The site on this target, a cyanophage baseplate Pam3 plug gp18 domain-containing protein from Pseudomonadota, posed a problem of mixed chemistry. It presented greasy methionine, isoleucine and leucine side chains together with an arginine, acidic residues and exposed backbone. A binder had to cover the nonpolar surface without leaving polar groups stripped of water and short of partners.

Target sequence: MMIIPLQAVPSQALSVVLGGQNCQINVYQKSTGLFLDLYVNNAPIITAALCLDRVRLVRTTYQGFIGDLAVADTLSTSDPSYEGLGTRFQLLYLESTDL

The binder was an antibody Fv, starting from these sequences: VH: QVQLVQSGAEVKKPGSSVKVSCKASGGLFILFATHWVRQAPGQGLEWIGRIIPLFDKINYNQKFKGRATITADKSTSTAYMELSSLRSEDTAVYYCARKDENVAGIWAYWGQGTLVTVSS VL: QIQLTQSPSSLSASVGDRVTITCSASSSIRWAYWYQQKPGKAPKAWIYYTDKLMSGVPSRFSGSGSGTDYTLTISSLQPEDFATYYCQQHDSLPFTFGGGTKVEIK

Modelled complex:
Amino acid sequence: MMIIPLQAVPSQALSVVLGGQNCQINVYQKSTGLFLDLYVNNAPIITAALCLDRVRLVRTTYQGFIGDLAVADTLSTSDPSYEGLGTRFQLLYLESTDL
Amino acid sequence: QVQLVQSGAEVKKPGSSVKVSCKASGGLFILFATHWVRQAPGQGLEWIGRIIPLFDKINYNQKFKGRATITADKSTSTAYMELSSLRSEDTAVYYCARKDENVAGIWAYWGQGTLVTVSS
Amino acid sequence: QIQLTQSPSSLSASVGDRVTITCSASSSIRWAYWYQQKPGKAPKAWIYYTDKLMSGVPSRFSGSGSGTDYTLTISSLQPEDFATYYCQQHDSLPFTFGGGTKVEIK
């Protein structure tokens, strides 16, 4: 399990290597919640996935994403919002043995 | 920078139990697995199990079936490993270990070790 | 469970020698992880993801391998490299270590 650093901003994009995989991640706030896109080597794995506290985002991809992503509330059980990203709400890379 | 501080050395009789503590300072205790590893004198490293406090997820090496109990106290950032029905072959240094927050996979933080001696 | 077999179990070499330690897995793993341990001390994280050095690890160390066969190489052995080296896998539970390779300086 690894923390992916985020800023407390309404919209951001980042590139990160996760489990040897070249990932691009978009994280953005809408009125209905916090959303995430995941690309590996420029191929979409998930898009517009709603981030809920501790809920796995990818779950069932056979297209080469190894592991999973989740956003977790480190203080309680609330679903994330952008103001707490990087502190209260942490984006996690879950390795296969964390599942 | 995470620091792991373990409880002191213990001398135990066969058939008794031992409970080793591992207090974490720095970092996010709730998010990361605390692993337990032992090393018998002159021998290699053996994984006992781990706990992930955020999910209350616990895994044991089957070799310790029914003897090891791993717990965590989130309020004190402390993990515990209890080994029951002790035998002389359980004499070892017991370590807690934790992954780095940003370098996936490797256990960058280790406690100082706790020597448990089982002798009659 | 995945067994890791290290070879040799011990070795003795001179300062400046090239040293190679092998780690053979009983089934395919994605990554090998390496730890250095000196007597009386906890293991230190050394190499992760097969070939990436931890911060502060001298560049004379390298890792390689894939599938079932992995190596740690010291290109020019130094006196401070006296230690035992362990490989590790996290591909499946239970997590396992190799038996260790003790490196002694002649």

All complexes here were modelled, and all outcomes were predicted from those models rather than measured. Residues are numbered sequentially along each chain, not by an antibody convention. Each trial was built on the best design up to that point, called the parent, and compared with it.

## Trial 1: Heavy-chain L54V

Predicted affinity rose sharply after heavy-chain L54V. Both leucine and valine at this CDR-H2 position rested against target R54, but with valine the neighbouring heavy-chain F55 also reached target A70 and L92. The shorter side chain may have given that ring room to settle. This variant became the parent.

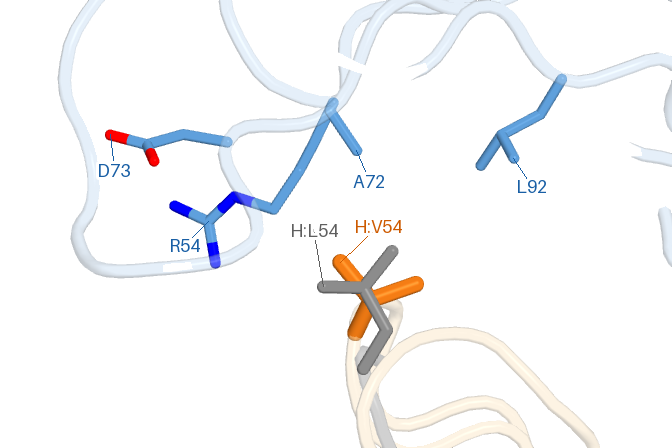
Heavy-chain L54V, with the old side chain in gray, the new one in orange, and target R54, A72, D73 and L92 in blue. Only one of the repeated predictions is pictured each time, with dashes for its possible hydrogen bonds; only those that persist from model to model count as bonds in the text.

## Trial 2: Heavy-chain N59L + light-chain D91I

In the heavy-chain N59L + light-chain D91I variant, modelled recognition of the target was far poorer than in the parent. These positions, in CDR-H2 and CDR-L3, only grazed target T97 before and after. Elsewhere, heavy-chain R50 lost its salt bridge to target D98, and heavy-chain F55 left target A70. The greasy replacements may have unsettled a polar neighbourhood, though neither could be blamed individually.

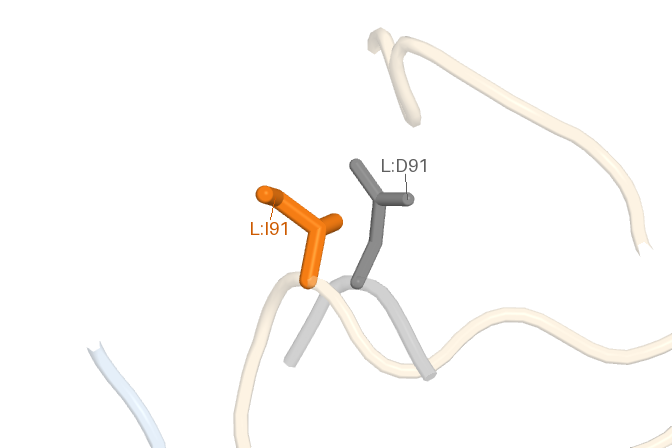
Light-chain D91I, with no target residue near enough to be drawn.

## Trial 3: Heavy-chain L28F

With heavy-chain L28F, predicted association seemed to hold. Leucine in CDR-H1 had hardly reached target I3, whereas phenylalanine lay against target I3, T74 and Q90. Heavy-chain K99 also gained a salt bridge to target E95, while heavy-chain F55 lost touch with target A70. The added contact brought no clear advantage, and the parent stayed.

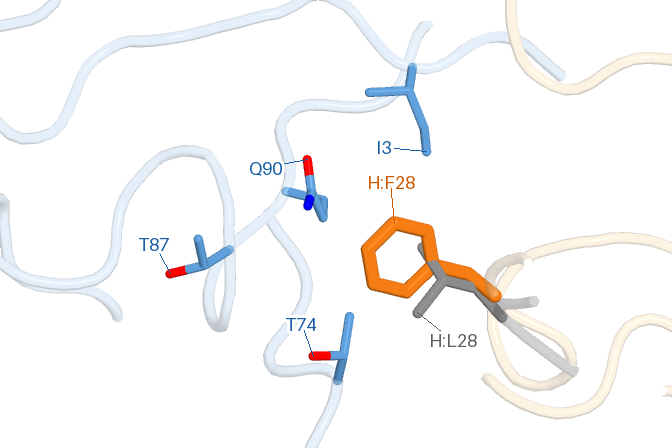
Heavy-chain L28F beside target I3, T74, T87 and Q90.

## Trial 4: Heavy-chain L28F + K99T

Following heavy-chain L28F + K99T, computed binding was greatly enhanced. The phenylalanine sat as in trial 3. In CDR-H3, lysine had hydrogen-bonded to the backbone of target M1, which threonine only brushed. Meanwhile heavy-chain F32 closed onto target M1, heavy-chain K57 met target D98, and heavy-chain E101 formed a backbone-to-backbone hydrogen bond with target I3.

Since L28F alone had been neutral, the comparison pointed to K99T, at least in this background. Removing a long, charged side chain plausibly let the surrounding loops fit the target's N-terminus better. Both changes were carried forward.

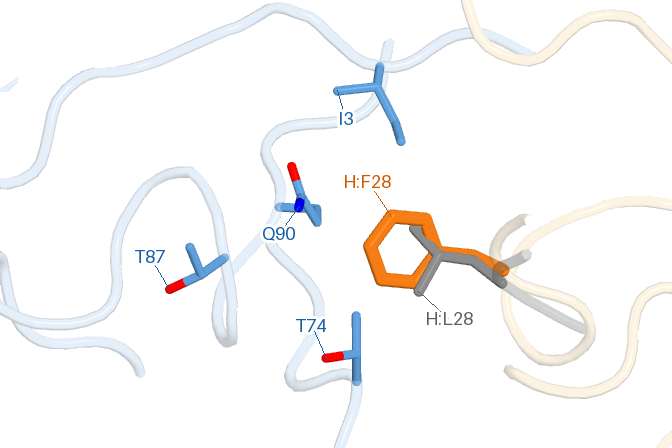
Heavy-chain L28F in the paired variant, with target I3, T74, T87 and Q90.

## Trial 5: Heavy-chain I52A + light-chain H90Y

The heavy-chain I52A + light-chain H90Y variant was expected to bind less tightly than the parent. Isoleucine in CDR-H2 had leaned on target M1 and D98, while alanine made no lasting contact. In CDR-L3, histidine had skimmed target T97, and tyrosine extended that faint contact to target E95 and D98. Lost packing was a likely cost, apparently not repaid by a new salt bridge from light-chain R30 to target E95, but the changes were not tested separately.

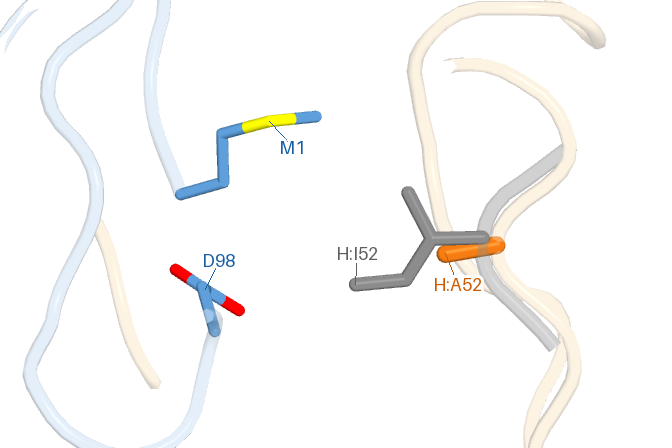
Heavy-chain I52A with target M1 and D98.

## Trial 6: Heavy-chain G105Y + light-chain H90Q

After heavy-chain G105Y + light-chain H90Q, predicted affinity fell steeply. The CDR-H3 glycine had hydrogen-bonded to target E95 through its backbone. Tyrosine pressed against target M1, M2 and E95, bonding to E95 and the M1 backbone, while the light-chain glutamine stayed at the fringe of target T97. However, the contacts that heavy-chain F32, K57 and E101 had gained in trial 4 disappeared, suggesting that the new bulk made its own contacts at its neighbours' expense.

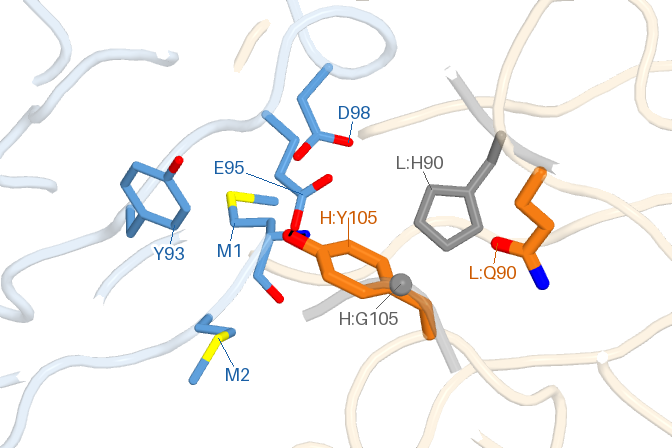
Heavy-chain G105Y + light-chain H90Q with target M1, M2, Y93, E95 and D98.

## Trial 7: Heavy-chain F28H + light-chain R30Q

With heavy-chain F28H + light-chain R30Q, modelled association appeared about the same. Histidine kept the phenylalanine's contact with target T74 but gave up target I3 and Q90. In CDR-L1, glutamine preserved the arginine's hydrogen bond to the target G19 backbone and let go of target I66. The surrendered contacts seemed to matter little, and the parent was retained.

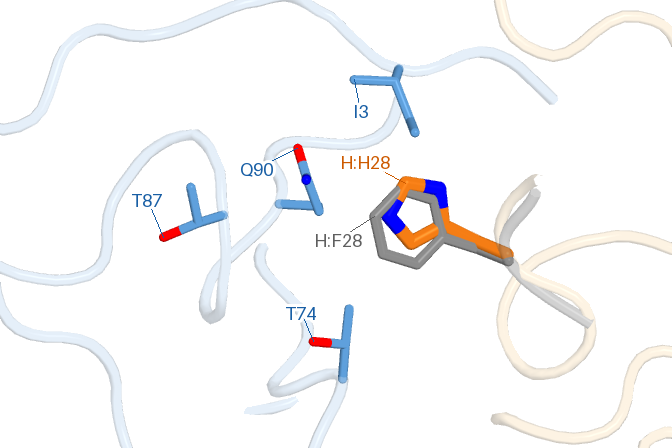
Heavy-chain F28H near target I3, T74, T87 and Q90.

## Trial 8: Light-chain R30T + S92R

Following light-chain R30T + S92R, predicted binding was essentially unaltered. Threonine lost the arginine's hold on target G19 and I66, and the new CDR-L3 arginine, like the serine before it, scarcely met target T97. Together with trial 7, this suggested that light-chain R30 was dispensable. Neither change was kept.

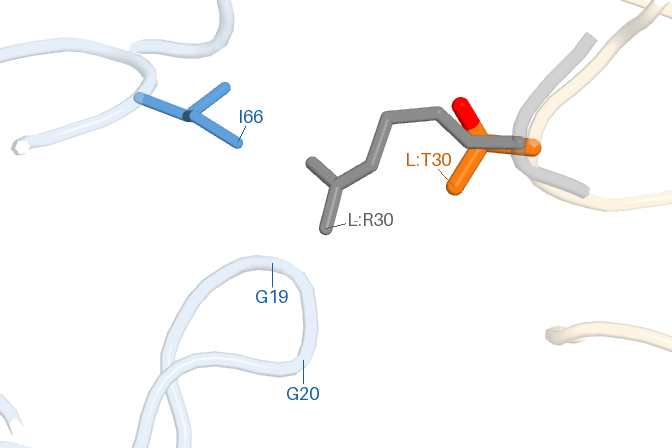
Light-chain R30T with target G19, G20 and I66.

## Trial 9: Heavy-chain R50E + light-chain R30K

The heavy-chain R50E + light-chain R30K variant was predicted to bind far less tightly than the parent. The CDR-H2 arginine had formed a salt bridge with target D98 and a hydrogen bond to the target T97 backbone. Glutamate made neither and brought negative charge toward an acidic stretch. The light-chain lysine lost the bond to target G19 and only grazed target I66, but earlier tolerance at that position made R50E the likelier cause.

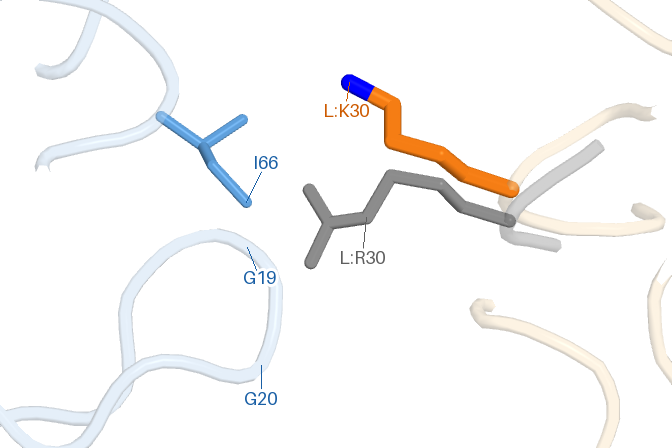
Light-chain R30K with target G19, G20 and I66.

## Trial 10: Heavy-chain F55D

Computed affinity dropped far below the parent's after heavy-chain F55D. The CDR-H2 phenylalanine had nestled among target M1, R54, L92 and L94. Aspartate might have been expected to pair with target R54, yet hardly touched it, and heavy-chain L31, I52 and K57 lost contacts too. Despite its arginine, this patch appeared to call for a broad nonpolar surface.

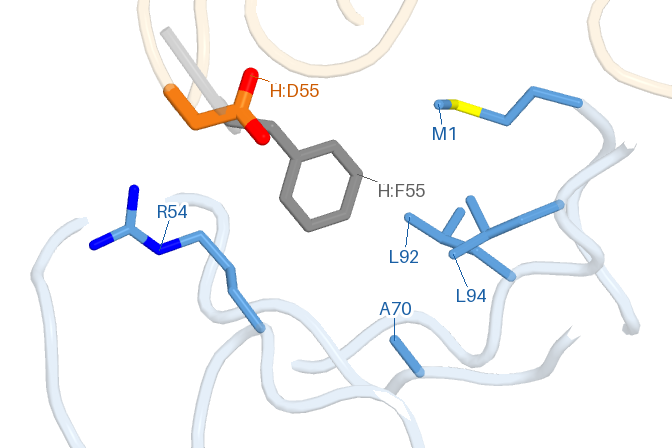
Heavy-chain F55D among target M1, R54, A70, L92 and L94.

## Trial 11: Heavy-chain R50A

In the heavy-chain R50A variant, predicted recognition was much poorer than in the parent. Alanine abandoned the bonds to target T97 and D98, and packing by heavy-chain I52, K57 and A104 thinned as well. Unlike trial 9, this change stood alone and added no negative charge, so simply losing the arginine was enough to do the damage.

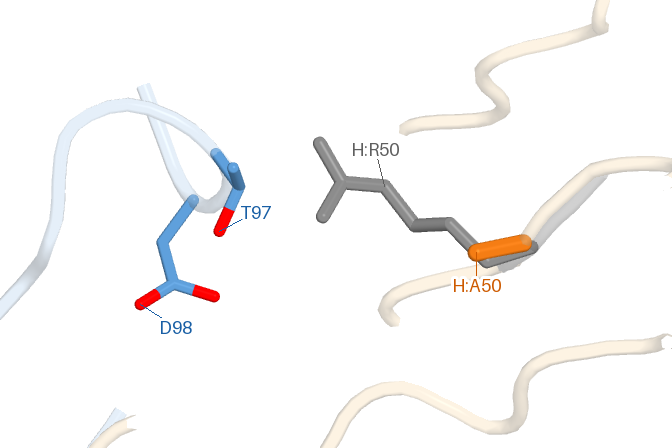
Heavy-chain R50A with target T97 and D98.

## Trial 12: Heavy-chain F55Y + G105K

With heavy-chain F55Y + G105K, modelled association seemed to deteriorate severely. Tyrosine kept much of the ring's packing and bonded to the target R54 backbone, but lost target L92. Lysine replaced the glycine's backbone bond with a salt bridge to target E95 and a hydrogen bond to target T97.

As in trial 6, heavy-chain F32 came away from target M1, and heavy-chain E101 lost its backbone bond to target I3. That repetition hinted at crowding from heavy-chain position 105, although the tyrosine could also have contributed.

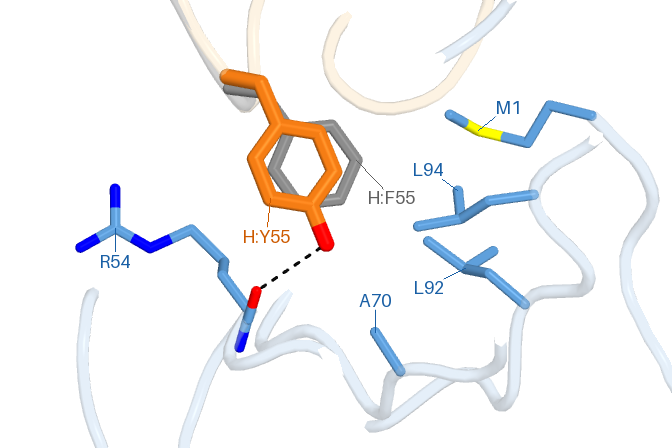
Heavy-chain F55Y among target M1, R54, A70, L92 and L94.

## Trial 13: Heavy-chain F28Y

Taken alone, heavy-chain F28Y gave a variant expected to bind about as tightly as the parent. Tyrosine retained the packing against target I3, T74 and Q90 and added a hydrogen bond to that glutamine. Such a bond may gain little when it merely replaces bonds to water. The parent kept its phenylalanine.

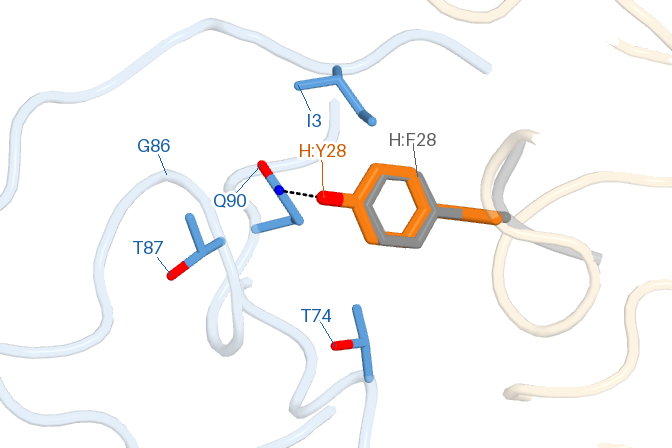
Heavy-chain F28Y with target I3, T74, G86, T87 and Q90.

## Trial 14: Light-chain A32L

Predicted affinity was maintained after light-chain A32L. Neither alanine nor leucine at this CDR-L1 position made persistent contact with the target, so the extra bulk apparently had nothing to offer the interface. The change was not carried forward.

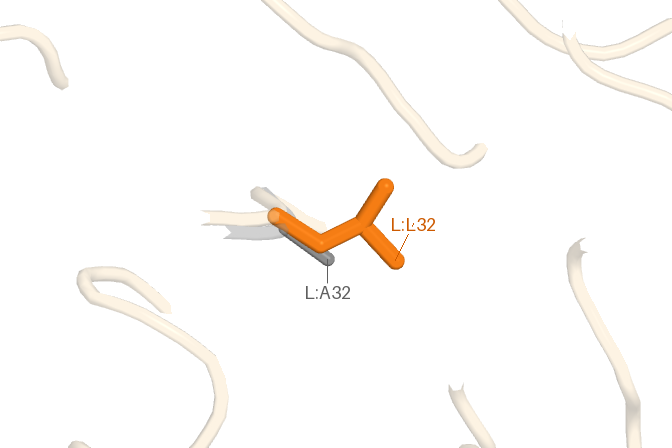
Light-chain A32L, with no target residue close enough to appear.

## Trial 15: Heavy-chain F55P + T99I

In the heavy-chain F55P + T99I variant, computed recognition was far weaker than in the parent. Proline vacated the patch that phenylalanine had covered, and heavy-chain L31 lifted off target I3, Q90 and L92. Isoleucine made fuller contact with target M1 than threonine had. Given trial 10, the missing ring was the likelier cause, perhaps compounded by proline's constraint on the backbone. The effect of T99I alone remained unknown.

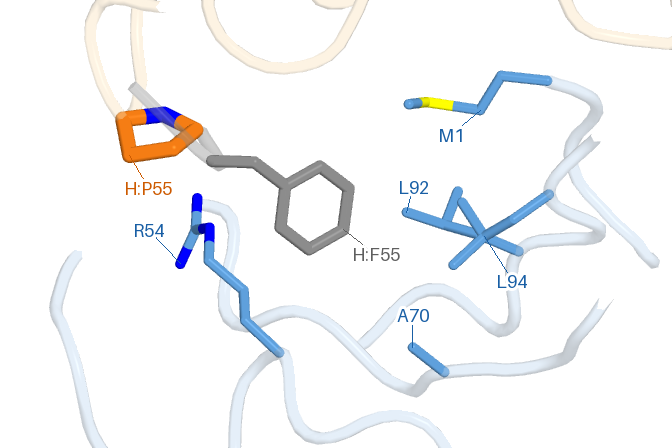
Heavy-chain F55P with target M1, R54, A70, L92 and L94.

## Trial 16: Heavy-chain F32R + E101D

Following heavy-chain F32R + E101D, predicted binding was strongly reduced. The CDR-H1 phenylalanine had covered target M1 and I3, whereas arginine only brushed M1. Aspartate kept the glutamate's backbone bond to target I3 and added some packing there, but heavy-chain F28 and A104 lost contacts. Placing a charge against greasy side chains was a plausible cause, though the pair did not isolate it.

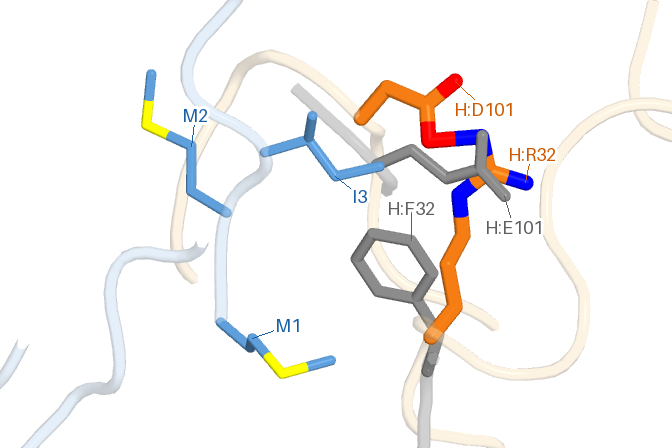
Heavy-chain F32R + E101D with target M1, M2 and I3.

## What the predictions favored

The best design overall came from trial 4. It carried heavy-chain L28F + L54V + K99T, had a confidently modelled interface, and was predicted to bind far better than the starting Fv.

Final sequences: VH: QVQLVQSGAEVKKPGSSVKVSCKASGGFFILFATHWVRQAPGQGLEWIGRIIPVFDKINYNQKFKGRATITADKSTSTAYMELSSLRSEDTAVYYCARTDENVAGIWAYWGQGTLVTVSS VL: QIQLTQSPSSLSASVGDRVTITCSASSSIRWAYWYQQKPGKAPKAWIYYTDKLMSGVPSRFSGSGSGTDYTLTISSLQPEDFATYYCQQHDSLPFTFGGGTKVEIK

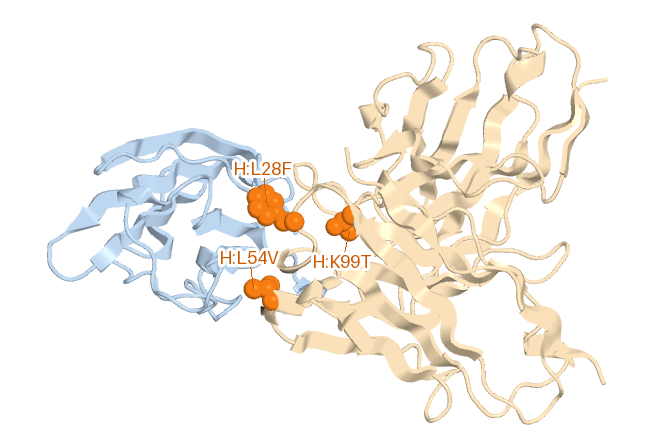
The whole final complex, with the target in pale blue, the binder in pale orange, and side chains that differ from the start as orange spheres.

The predictions favored an interface carried mainly by the heavy chain. The clearest preferences were heavy-chain R50, a positive side chain facing target D98 and the T97 backbone, and heavy-chain F55, a nonpolar ring on target M1, R54, L92 and L94. Paired changes also suggested keeping heavy-chain F32 and I52 hydrophobic against the target's N-terminus.

Around these, compact residues fared best: valine at heavy-chain 54, threonine at 99 and, less certainly, glycine at 105, with the backbone bond between heavy-chain E101 and target I3 intact. Heavy-chain 28 and light-chain 30, 32 and 92 tolerated some variety.

The models argued against removing heavy-chain R50, trading the rings at heavy-chain 32 or 55 for charged side chains, and adding bulk at heavy-chain 105, where attractive new contacts came with the loss of existing ones.